Researcher: The target is the anti-sigma F factor from Clostridia: MDYINKMQLTIPALSLNESFARGVVGAFCVSINPTLEQINDLKTAVSEAVTNCVVHGYKNQQGNITIDATLFADRVEITITDFGVGIENVEQAMQPFFTTKPDEERSGMGFTVMQAFMNKVVLSSQPGKGTTLKMTKFFNIKEDIDA

The starting design is an 82-residue minibinder: SLGVVRYTLDGRTVIVLMQEALLERLAAQGRPPRNLSPEQYRRARRDLERFKELYLEFRRTGPSERRREIEREMERILRKAQ

Folding the sequences together gives this model.
């Protein structure tokens, strides 16, 4: 009763599917009239999440990415799951400053970056068992009224 | 600062990161956070928007001193949010 719509997408862990996945999720949310900024934030976070699955989770090995989305009147909840290598130290990987290693110079701000674009980020992982990332974006809420 | 909740479920480590405004909104149904003044909240919002701008520039900037400057500024914003 709480949700308006649900969808599940399963795609191979290929870099070309990054743009497909963010397009599908963006279209899925259109019916509740999100702002352009909100949609772009959502797409950015989905892009980063899929890239993490392809690059970190599977590292050029075959695998699937499952994207579950649930749409509510005021938000979307996105769950992105891989069955790749998992994260050995999830707590350390979530620390804001741990992901910025100058010598590697990659987009290693990963999960912290997702938090800037999404209202809630839940990371769940176990080495060898894959990674699940759940993200929430609120739409159509005036959080800054008269602030 | 950002809210963090940590727990274990079925052998998996789960870490939840939430923006402070969202934590208060879940408790107060859309009200501004109780533990921030209006000015503090507005500043946090400006910092968040600045962080997003810097990240988008970071993505389109190749390895360079400029990209390292962007990374340092993003890190400074994150530390301030603690």
């Amino acid at each position: 009763m709480d949700y308006i719509n649900k969808m599940q997408l399963t795609i191979p862990a290929l870099s070309l599917n990054e743009s497909f996945a963010r397009g599908v999720v963006g279209a899925f949310c259109v019916s509740i009239n999100p702002t352009l900024e909100q949609i772009n934030d959502l797409k950015t976070a989905v892009s980063e999440a899929v890239t993490n699955c392809v690059v970190h989770g599977y590292k050029n090995q075959q695998g699937n990415i499952t994207i579950d989305a649930t749409l509510f009147a005021d938000r979307v909840e996105i769950t992105i799951t891989d069955f790749g290598v998992g994260i050995e130290n999830v707590e350390q990987a979530m620390q804001p400053f741990f992901t910025t290693k100058p010598d590697e110079e990659r987009s290693g701000m990963g999960f912290t970056v997702m938090q800037a674009f999404m209202n809630k980020v839940v990371l769940s992982s176990q080495p060898g068992k894959g990674t699940t990332l759940k993200m929430t974006k609120f739409f159509n809420i005036k959080e800054d009224i008269d602030a | 600062s950002l809210g963090v909740v940590r727990y274990t479920l079925d052998g998996r480590t789960v870490i939840v990161l939430m923006q402070e405004a969202l934590l208060e909104r879940l408790a107060a149904q859309g009200r501004p956070p109780r533990n921030l003044s209006p000015e503090q909240y507005r500043r946090a919002r400006r910092d968040l928007e600045r962080f997003k701008e810097l990240y988008l520039e970071f993505r389109r900037t190749g390895p360079s001193e400029r990209r390292r400057e962007i990374e340092r500024e993003m890190e400074r914003i994150l530390r301030k949010a603690q």

How does it sit?

Modeller: Binder strand 2 pairs through its backbone with target V121, L123 and S125. Helix 2 lies against target A116 and F117, amid acidic E37, D41 and E48, while helix 3 meets the loop around target F97. All structures and outcomes here are computed, with no experimental check.

Researcher: What does R6N/G11N/Y55E/F58M do?

Modeller: Computed binding goes down, and the variant has no reliable placement. Binder R6 forms a salt bridge with target E91, while Y55 rests on target V113 and F117 and hydrogen-bonds to E48. Asparagine lacks the charge and glutamate would face another acid, so either could be responsible.

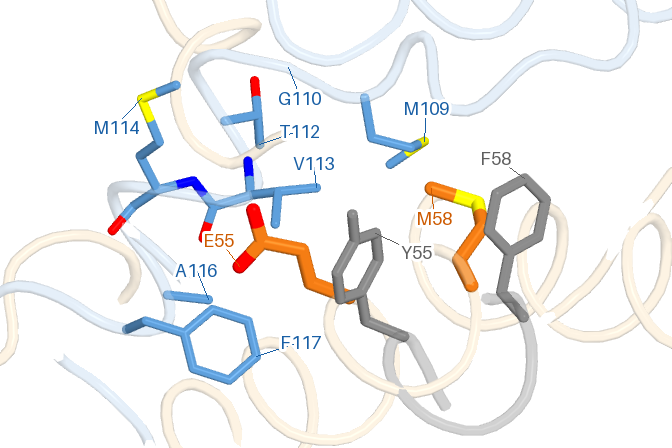
Y55E and F58M near target V113 and F117, overlaid on the earlier pose, with old side chains gray, new ones orange and target residues blue. Here and below, any dashes link polar atoms that lie close in one sampled model; only those that persist from model to model count as bonds in the text.

Researcher: And I15V/R45E/F58Y/R79A?

Modeller: It is predicted to be tolerated, with a shifted pose. Binder V15 keeps its backbone bond to target L123 but loses isoleucine's packing. Binder positions 45 and 79 release target D144 and F97, while Y58 and Y55 reach target M109, perhaps compensating. The starting design remains the template.

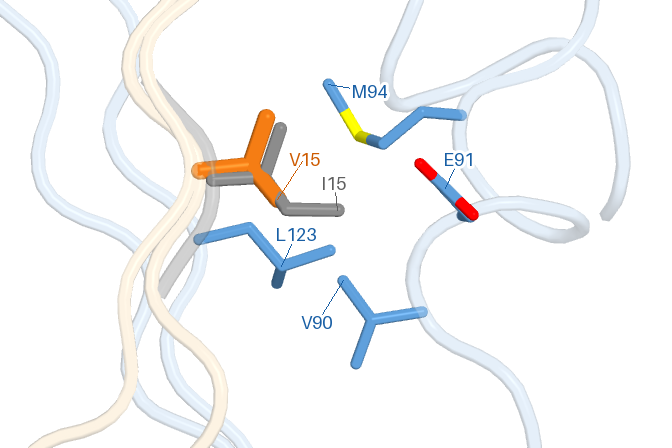
I15V beside target V90, E91, M94 and L123.

Researcher: What about R12S/T13Q/V16Y/K52M?

Modeller: This is predicted to be damaging, leaving the docking uncertain. On strand 2, R12 hydrogen-bonds to target S124, T13 touches target V90, and V16 lies against target V122. Swapping them may disturb the pairing, and methionine cannot replace binder K52's salt bridges to target E37 and D41.

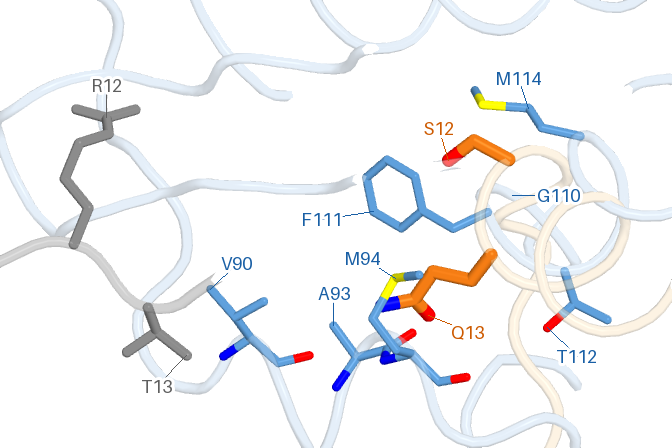
R12S and T13Q overlaid on the earlier pose, near target V90, M94 and F111.

Researcher: How does Y41D/R45H/F58Y/L78A fare?

Modeller: Computed binding holds about level, so the template stays. Binder positions 41 and 45 give up target D144, suggesting that contact is dispensable. Small A78 keeps target P96 but loses F97 and T112, and binder T13 loses its backbone bond. Binder F51 picks up target F97 and Y58 meets M109, possibly offsetting this.

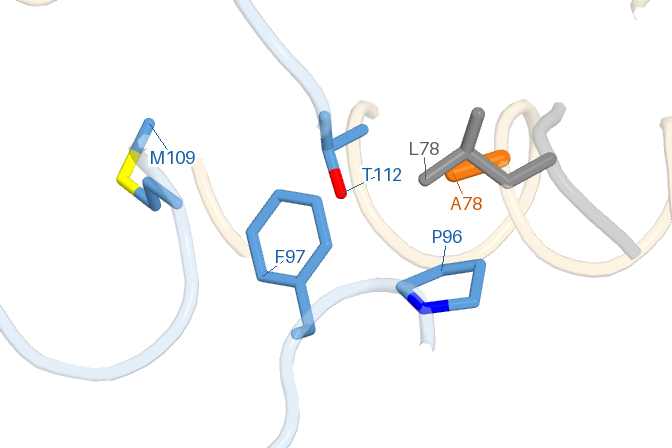
L78A with target P96, F97, M109 and T112.

Researcher: And R45H/K52T/S64D/E75K?

Modeller: Computed binding drops, and no dependable pose emerges. R45H has already appeared in a tolerated variant, and binder S64 has no lasting contact. Suspicion falls on K52T, too short and uncharged to bridge target E37 and D41, though the charge reversal at binder position 75, beside target F97, may contribute.

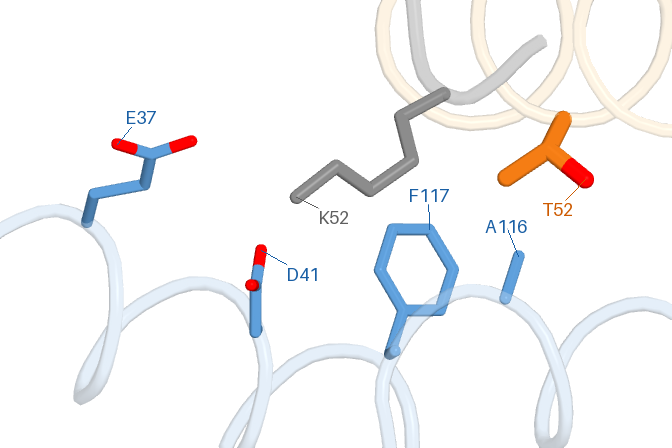
K52T with target E37, D41, A116 and F117.

Researcher: What happens with R12H/I15V/V16A/R68Q?

Modeller: Computed binding goes up sharply, making this the template. Binder H12 hydrogen-bonds to target Q126 instead of S124, V15 touches target V90 and M94, and A16 only grazes V122. Q68, in helix 3, stays off the target. Binder V14 gains target S124, and M18 takes over from Q19 in bonding to target Q115. Smaller side chains may let the strand settle differently, but no single change can be credited.

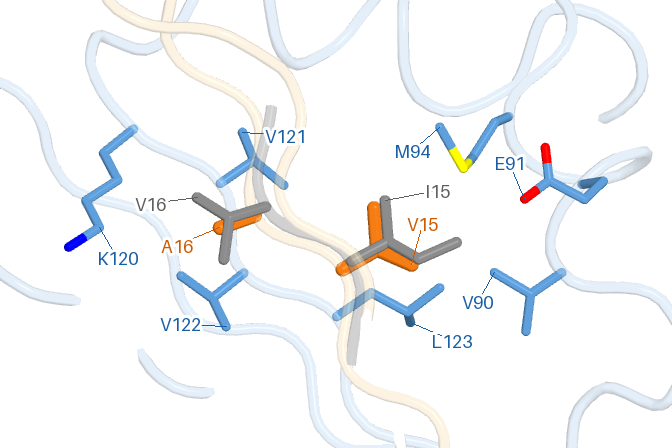
I15V and V16A near target V90, M94, V122 and L123.

Researcher: From there, V4A/H12R/A16V/M18R?

Modeller: It is predicted to be advantageous and becomes the template. The restored binder R12 hydrogen-bonds to target S124 and G130, and V16 regains packing against V122, so the previous gain apparently does not require histidine or alanine there. Binder R18 keeps the backbone bond to target Q115 despite nearby positive K120, while A4 loses a faint touch on M94. Binder L2 now bonds to target Q115 and L17 packs against V121, so a snugger strand may explain the improvement.

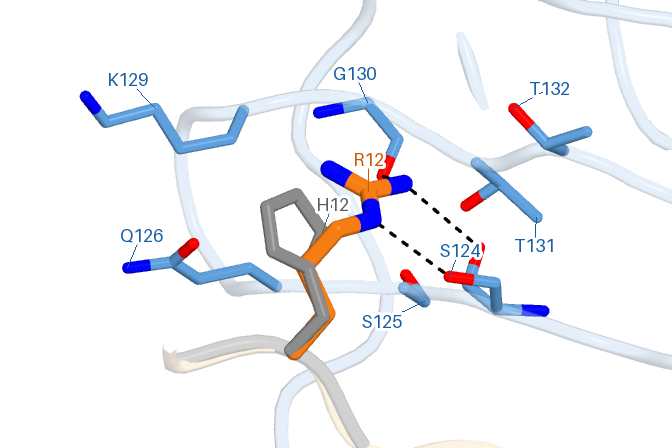
H12R beside target S124, S125, Q126 and G130.

Researcher: What about L17R/E49R/F51H/E75D?

Modeller: Computed binding falls steeply, without a trustworthy pose. Binder L17 nestles among target M94, F111 and V121, a greasy site likely to reject arginine. Histidine also makes position 51 more polar against target F98 and V113. Any benefit from removing binder E49's repulsion with target E37 is hidden, and E75 has little contact to lose.

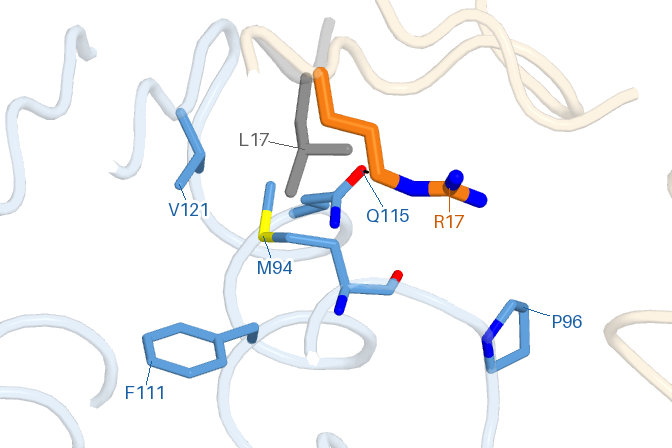
L17R among target M94, F111, Q115 and V121.

Researcher: And Q19L/K52F/Y55V/R59L?

Modeller: The set is predicted to be severely damaging, and the binder finds no clear placement. These hydrophobic replacements cannot supply the side-chain bonds that binder Q19 makes to target A116, K52 to E37 and D41, Y55 to E48, and R59 to E18. This face probably needs polar partners as well as packing.

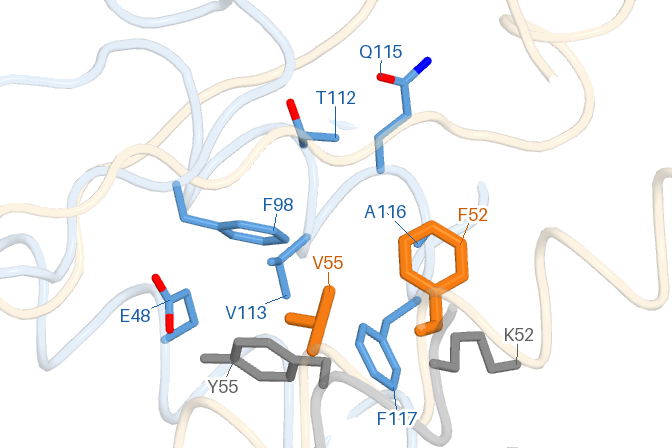
K52F and Y55V overlaid on the earlier pose, near target E48, V113 and F117.

Researcher: How about R12H/V14N/R18H/F51W?

Modeller: Computed binding is essentially unchanged, as is the template. Binder H12 switches to target Q126, while N14 supplies a hydrogen bond to S124. H18 keeps the backbone bond to target Q115 without arginine's repulsion from K120. Binder W51 loses target F98 but still covers V113 and A116.

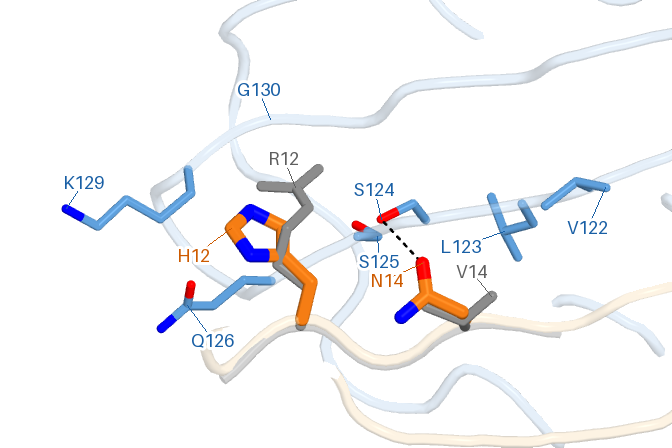
R12H and V14N near target S124, S125 and Q126.

Researcher: What does G11T/Y55M/R59T/E71I give?

Modeller: A large fall in computed binding, with the pose unresolved. Methionine lacks binder Y55's ring and its hydroxyl for target E48, and threonine cannot maintain R59's salt bridge to target E18. Replacing loop residue G11 could also strain the binder, and E71I alters a contact with target F98.

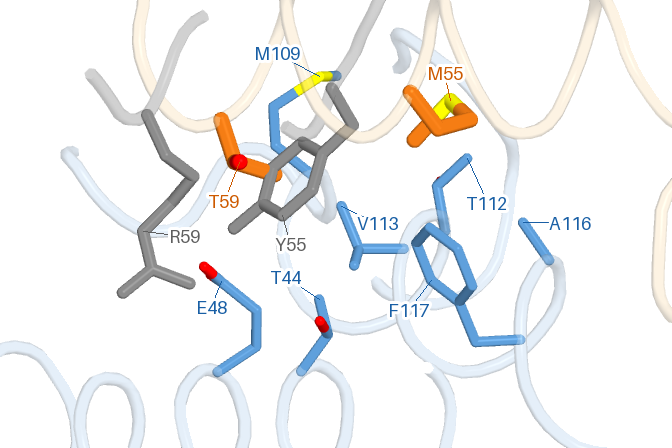
Y55M and R59T with target T44, E48, V113 and F117.

Researcher: And R12K/V15E/F51Y/E71D?

Modeller: These changes are predicted to be tolerated, though not carried forward. Binder K12 loses arginine's hydrogen bonds. E15 keeps the backbone pairing with target L123 and lies against V90 and M94, presumably using its carbon stem. Binder Y51 holds target V113 and A116, while D71 trades target F98 for a salt bridge with R106.

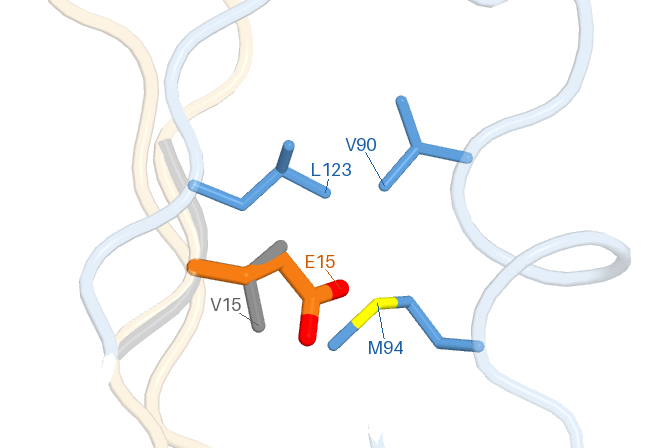
V15E beside target V90, M94 and L123.

Researcher: What about V14A/Y55E/L78E/Q82E?

Modeller: Computed binding goes down heavily, and the binder moves. None of the new residues holds a stable contact. Binder V14 and Q82 have little to lose, but Y55 covers target V113 and F117, and L78 meets P96 and T112. Putting acids on these largely nonpolar patches is the likely cost.

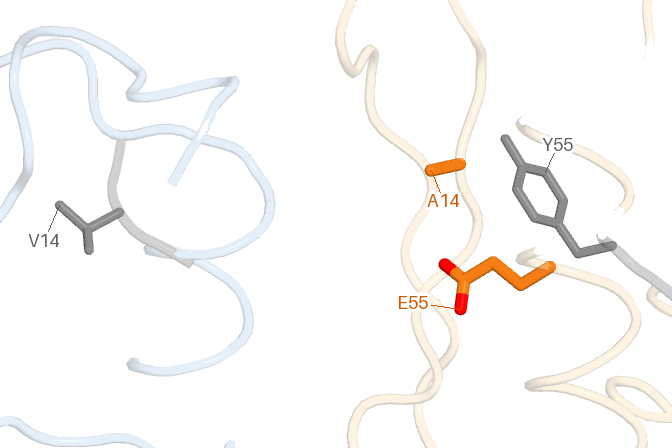
Y55E and V14A, with the old binder laid onto the new pose and no target residue near enough to draw.

Researcher: How does T13F/E49Y/E71Y/M74E do?

Modeller: It is predicted to be very damaging, with no convincing docked arrangement. Phenylalanine may crowd binder T13's place against target V90. Binder E71 and M74 both touch target F98, where a bulky ring or a new charge could fit poorly. The effect of E49Y, near target E37, cannot be separated out.

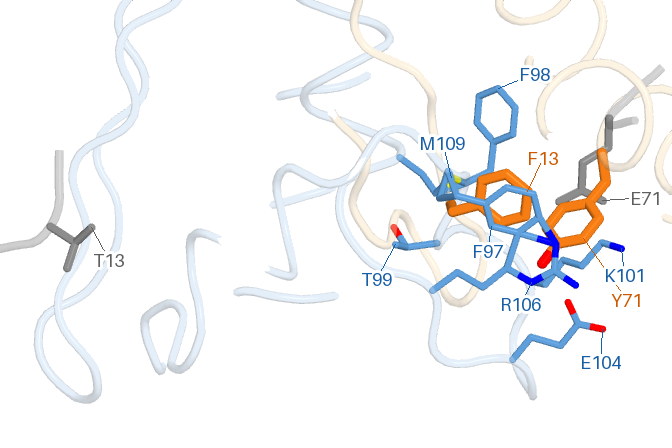
E71Y and T13F overlaid on the earlier pose, with target F97, F98 and R106.

Researcher: And S1Q/L2P/R18E/F58Y?

Modeller: Computed binding drops substantially as the pose shifts. Proline has no backbone NH, and binder position 2 loses its bond to target Q115. Binder position 18 keeps its own but leaves target K120, despite the now opposite charge. Binder V15 loses target M94, and L17 loses F111 and V121, which probably outweighs new contacts from helix 1. Binder Q1 and Y58 make no lasting contact.

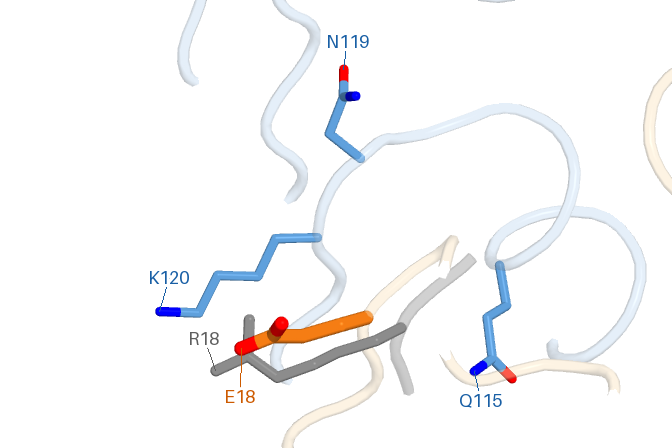
R18E near target Q115, N119 and K120.

Researcher: What happens with L17V/Q19R/L48D/E71Q?

Modeller: The variant is predicted to be strongly damaging, and its position is uncertain. Valine may underfill binder L17's site by target F111, arginine may not fit Q19's place against target M118 and N119, and aspartate puts charge where binder L48 meets target A116. E71Q is chemically milder, but its share is unknown.

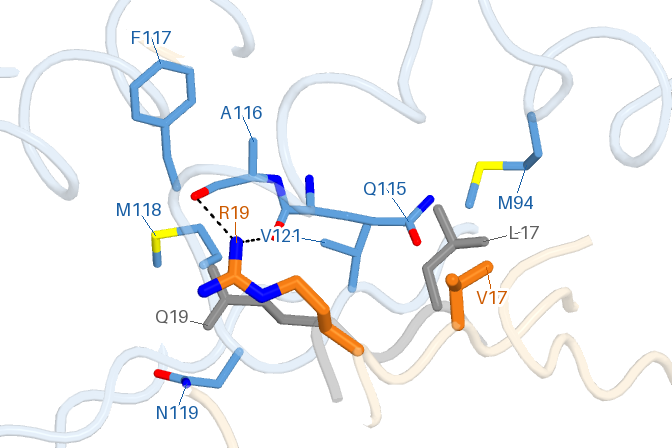
L17V and Q19R near target M94, Q115, N119 and V121.

Researcher: Which design comes out best overall?

Modeller: The template carrying V4A/I15V/M18R/R68Q relative to the start, with a confidently modelled interface and far better predicted binding: SLGAVRYTLDGRTVVVLRQEALLERLAAQGRPPRNLSPEQYRRARRDLERFKELYLEFRRTGPSERRQEIEREMERILRKAQ

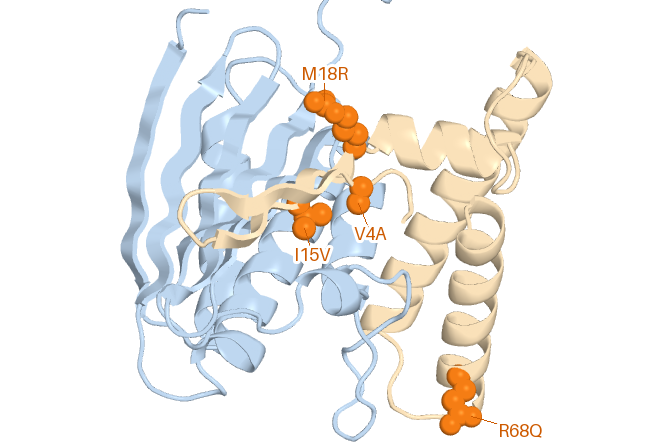
The final complex, with the target pale blue, the binder pale orange and side chains that differ from the start as orange spheres.

Researcher: So what does this target want from a binder?

Modeller: The predictions favor a strand paired with target V121 to S125, with small T13, leucine at binder position 17 in the hydrophobic site, and Q19 bonding to target A116. Binder positions 12, 15 and 18 accept more variety.

On helix 2, they favor nonpolar L48, a large aromatic at 51, positive K52 and R59 facing target acids, and Y55 for both packing and hydrogen bonding. Every variant replacing binder T13, L17, Q19, K52, Y55 or R59 fares worse, though always alongside other changes. They argue against new charges at binder positions 17, 48, 55, 74 and 78, proline at 2, and swapping the polar anchors for purely hydrophobic side chains.